A protein surface that mixes greasy side chains with charged ones poses a chemical problem: a binder has to cover the nonpolar parts without stripping water from charges it cannot compensate. The target here, a Sporulation initiation factor Spo0A C-terminal domain-containing protein from Lachnospiraceae, presents such a mixture across its helices and a loop. What follows is a ranked series of variants of a 78-residue minibinder. All structures and binding effects are computed predictions, not measurements.

Target sequence: MENLSQLIHRLGINATYRGYHYLYRAVLLALSDEDYLLSITKKMYLDIAAYYGIPVSNVERNLRTVITICWERGNREFLTEIASYPLTFRPSAGEFIDILVAYCREHQISE

Starting binder: MSRERRQRLKHHFLRRMYRRSKAELEEQNVPAEKMDYLFPTVVAAAREMVDEVAANGSISEAGIERRVDGVVREVAAA

In the starting model, the binder's first helix supplies most of the interface. Its H11 lies against target E95, L14 against Y85, and Y18 against both Y85 and P86 in the target's loop. Binder R15 and R19 form salt bridges with target E106, while F39 reaches from the second helix to target P86. Each design is built from and compared with the best one so far, called the template.

The first design combines R5L and Y18V in the first helix. Under these mutations, predicted affinity drops steeply. Binder R5 only grazes target L38 in the template, whereas Y18 rests on Y85 and P86. The variant cannot be placed reliably on the target. Trading a broad ring for a short valine is a plausible cause, but this pair cannot separate the two effects.

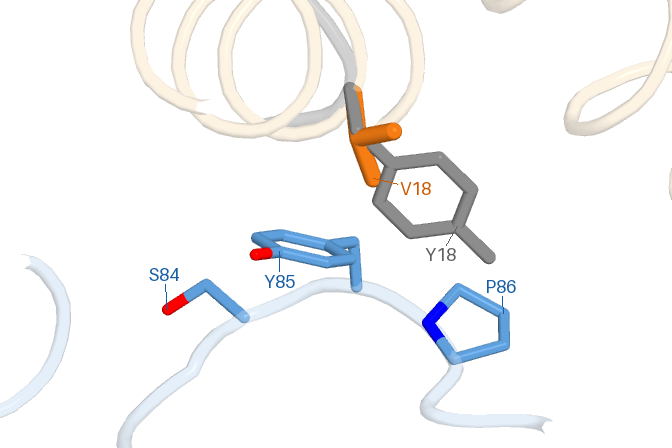
Y18V laid onto the template's pose near target S84, Y85 and P86, with the old side chain gray, the new one orange and target residues blue. Dashes in these pictures mark polar contacts in a single prediction; the text counts only contacts that most of the models share.

In the L14D variant, the predicted bond with the target is far weaker than in the template. This first-helix leucine sits against the ring of target Y85, and with aspartate no trustworthy pose emerges. A carboxylate is costly to pull out of water, and an aromatic neighbor probably offers it little in return.

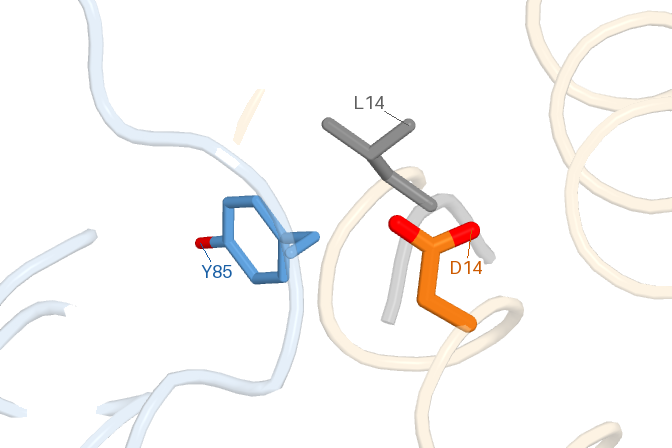
L14D beside target Y85.

With L9G, the binder is predicted to grip the target about the same. Neither leucine nor glycine makes lasting contact with the target from this first-helix position, which may explain the tolerance, even though glycine tends to loosen helices. The starting binder remains the template.

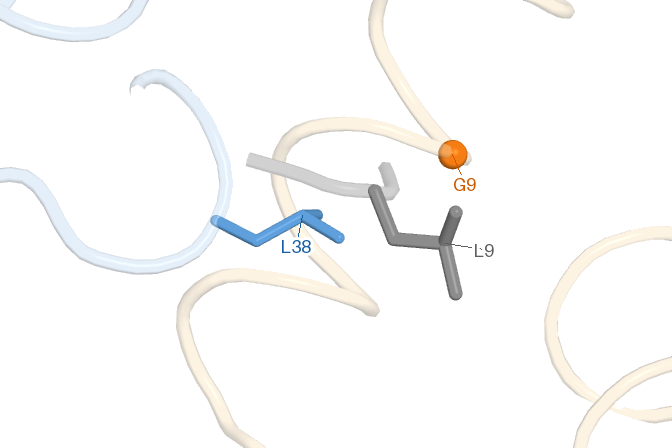
L9G, shown with target L38.

The R8L mutation greatly enhances predicted affinity. Arginine at this spot in the first helix only brushes target L37, L38 and D98, but leucine settles against all of them. The likely gain comes from giving the target's leucines a nonpolar partner, and it arrives even though binder R15 loses its salt bridge to target E106. This design becomes the template.

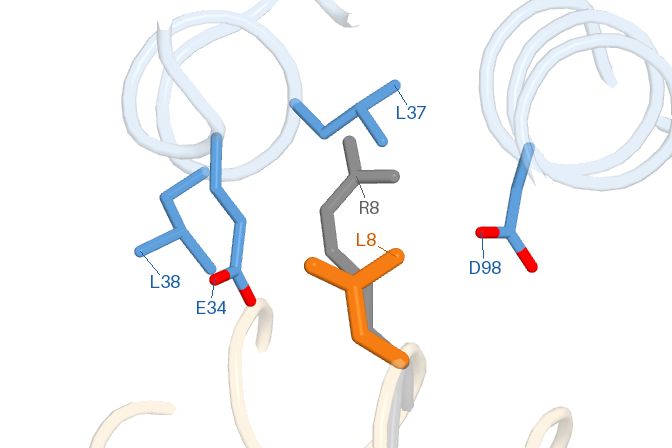
R8L among target E34, L37, L38 and D98, with the old binder laid onto the new pose.

Under F39R, in the second helix, computed affinity falls sharply. In the current template, the phenylalanine lies on both target Y85 and P86. Arginine keeps P86 and adds a hydrogen bond to target T88, but lets go of Y85. The new polar contact appears to be poor compensation for the lost ring packing.

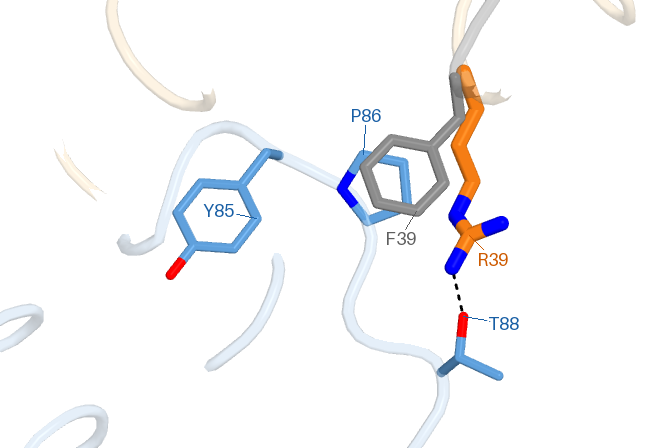
F39R beside target Y85, P86 and T88.

In the design pairing L8N with H11F, modelled binding is weaker than in the template. Asparagine still touches target L37 and L38 and hydrogen-bonds to the L37 backbone, but leaves D98. Phenylalanine meets target E95 just as histidine does, and binder E4 gains a hydrogen bond to target T41. Added hydrogen bonds are no guarantee of improvement, although either mutation could be responsible here. Neither is kept.

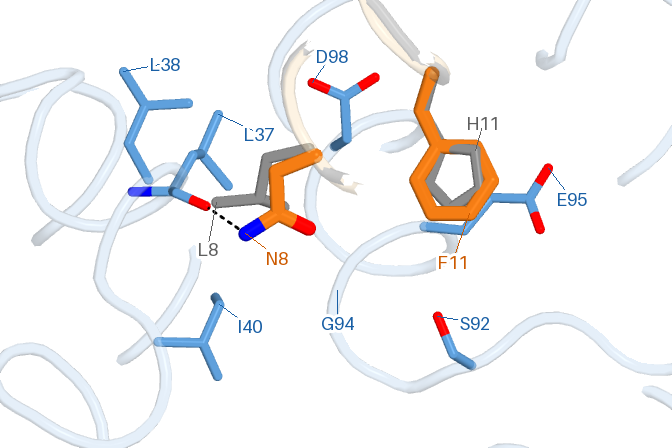
L8N and H11F near target L37, L38, E95 and D98, with the old binder laid onto the new pose.

With R19I and F39Y together, the binder's expected grip is much worse. Isoleucine stays against target S84 but cannot reproduce arginine's hydrogen bond to it or the salt bridge to E106. Tyrosine holds target P86 but not Y85. Farther away, binder E4 parts from target L38, and binder L8 from target D98. The losses are too widespread to pin on one mutation.

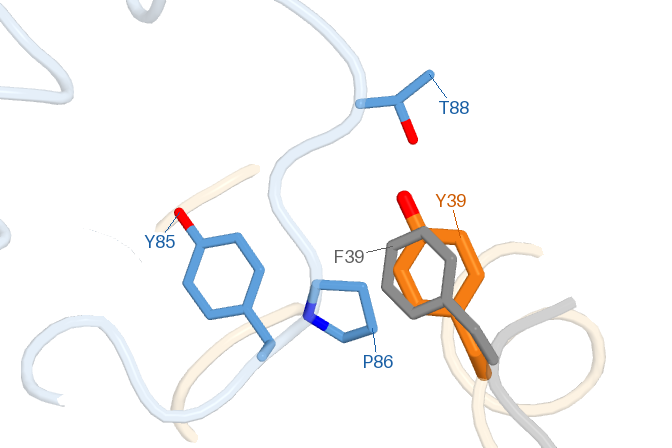
F39Y beside target Y85, P86 and T88.

The combination of E4A and F39W enhances predicted affinity. The partners stay the same: alanine, near the start of the first helix, touches target L38, and tryptophan lies on Y85 and P86. A larger ring may cover the loop more fully, and removing a glutamate may suit a leucine neighbor, but the contacts do not say which matters. Both mutations join R8L in the template.

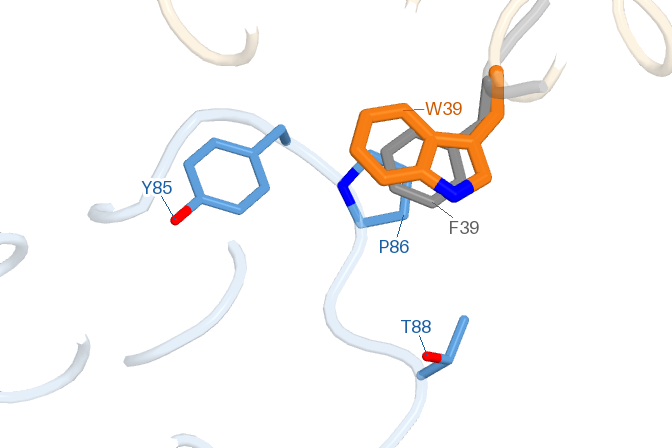
F39W beside target Y85, P86 and T88.

Under R5L alone, computed affinity moves downward. Binder R5 leans on target L38 in this template, and leucine does the same, so the contacts leave the decline unexplained. Arginine's charge might be useful near the target's acidic residues. The template keeps R5.

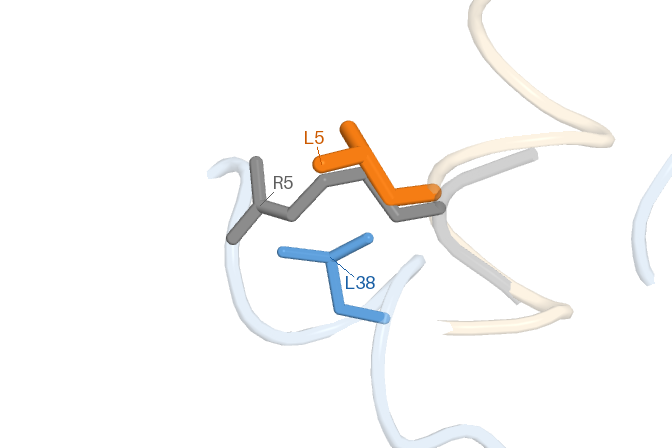
R5L next to target L38.

In the Y18E variant, the predicted bond is far weaker than in the template. The tyrosine ring spanning target Y85 and P86 gives way to a flexible, charged side chain, and the binder no longer has a dependable placement. Unlike Y18V, this mutation stands alone, so it points directly at position 18, probably at its need for a broad packing surface.

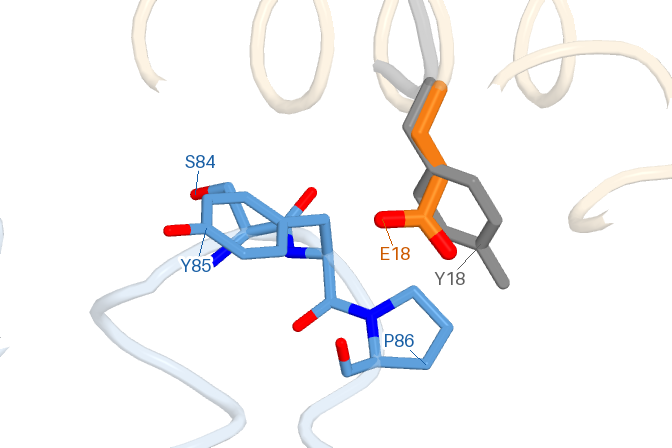
Y18E laid onto the template's pose near target S84, Y85 and P86.

With L8Q, the binder is modelled to hold the target much less well. Leucine nestles against target L37, L38 and D98, whereas glutamine merely skims those residues and E34. A new contact between binder R15 and target S84 does not make up the difference. Together with the arginine and asparagine variants, this suggests that position 8 is best kept nonpolar.

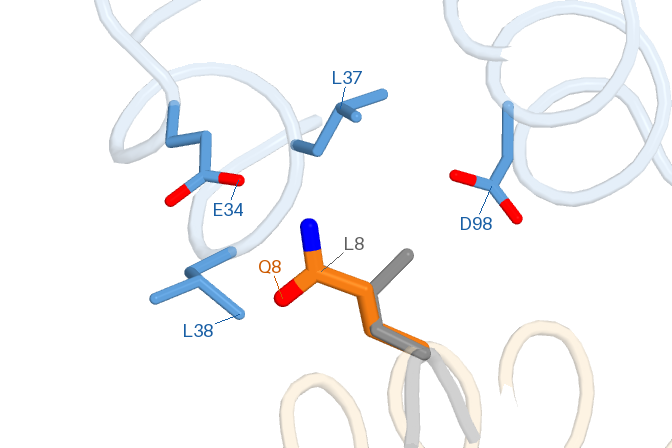
L8Q among target E34, L37, L38 and D98.

The W39Q mutation strongly reduces predicted affinity. Glutamine retains target P86 and hydrogen-bonds to T88, but gives up tryptophan's contact with Y85. This is the same exchange seen with F39R, and it again seems a poor one, even with a new salt bridge between binder R5 and target E34.

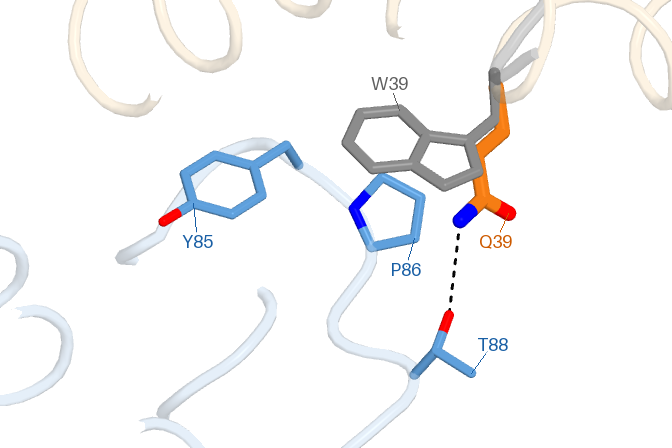
W39Q beside target Y85, P86 and T88.

Under W39R, expected affinity plunges. Arginine touches only target P86, without tryptophan's reach to Y85 and this time without a hydrogen bond to T88. A long side chain is apparently no substitute for a flat aromatic face, and W39 stays.

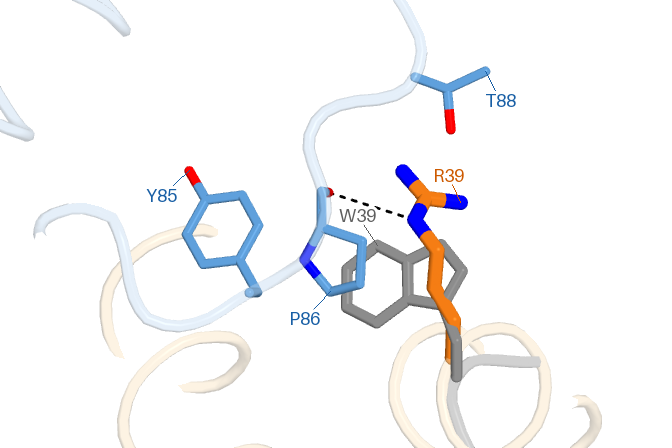
W39R beside target Y85, P86 and T88.

In the R19F variant, computed binding is far weaker than in the template. Binder R19 rests on target S84, hydrogen-bonds to it and pairs with the charge of E106. Phenylalanine can supply neither polar interaction, and no reliable pose is found. This part of the site seems to call for a charged hydrogen-bond donor, which also fits the design containing R19I.

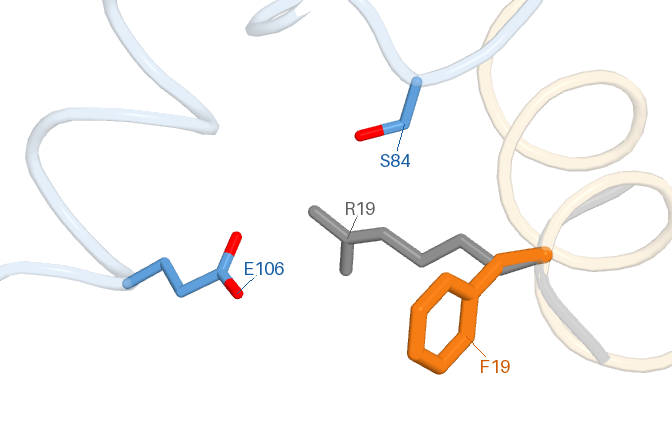
R19F laid onto the template's pose near target S84 and E106.

With Y18F, the predicted grip is about the same. Phenylalanine covers target Y85 and P86 as tyrosine does, and binder R5 picks up a salt bridge to target E34. Set beside the valine and glutamate variants, this implies that the ring does the work and the hydroxyl is dispensable. The template retains Y18.

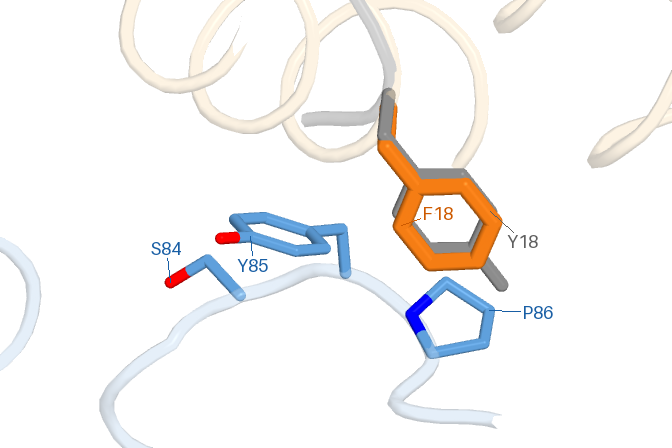
Y18F beside target S84, Y85 and P86.

The H11W mutation enhances modelled affinity. In the template, histidine hydrogen-bonds to target Y85 and lies against E95. Tryptophan gives up that bond and spreads over G94, E95 and D98 on a target helix, where glycine's lack of a side chain may leave room for the large ring. Binder L8 also gains contact with target E34, and R15 with target S84. Broader packing is the likely benefit, and the mutation is kept.

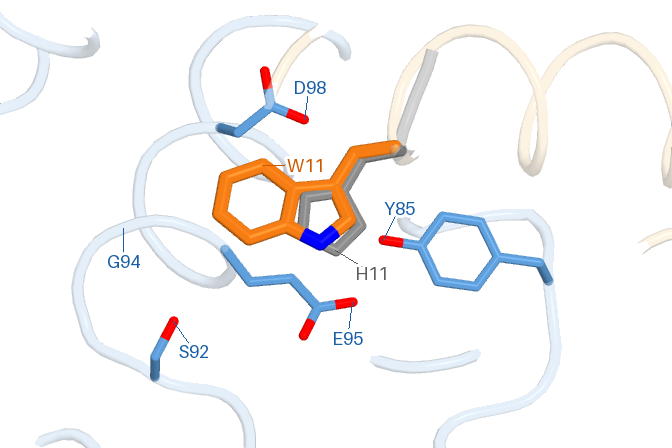
H11W among target Y85, S92, G94, E95 and D98.

The best design overall carries E4A, R8L, H11W and F39W. It is predicted to bind far better than the starting binder, and its interface is modelled with confidence.

Final binder: MSRARRQLLKWHFLRRMYRRSKAELEEQNVPAEKMDYLWPTVVAAAREMVDEVAANGSISEAGIERRVDGVVREVAAA

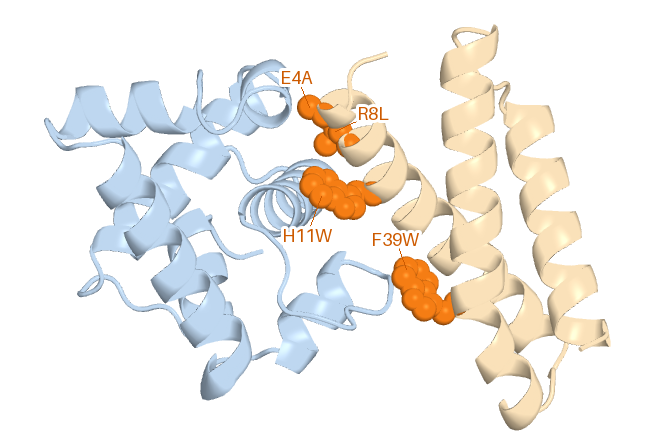
The whole final complex, with the target pale blue, the binder pale orange and the side chains that differ from the start as orange spheres.

The predictions favor a binder that surrounds the target's Y85 and P86 with nonpolar surface. That means leucine at binder position 14, tyrosine or phenylalanine at 18, and tryptophan or phenylalanine at 39. Toward the start of the first helix, they favor leucine at 8 against target L37 and L38, and tryptophan at 11 across G94, E95 and D98. Alanine at 4 belongs to the best design, though its effect is never separated from that of W39.

The favored binder also keeps its polar partners. Arginine at 19 engages target S84 and E106, and arginine is preferred to leucine at 5. In the final model, binder H12 hydrogen-bonds to target D98 and binder R15 forms a salt bridge with it, although neither position is varied. The predictions argue against acids at 14 or 18, charged or amide side chains at 8 or 39, and nonpolar replacements at 19. They also argue against giving up packing on target Y85 for a hydrogen bond to T88.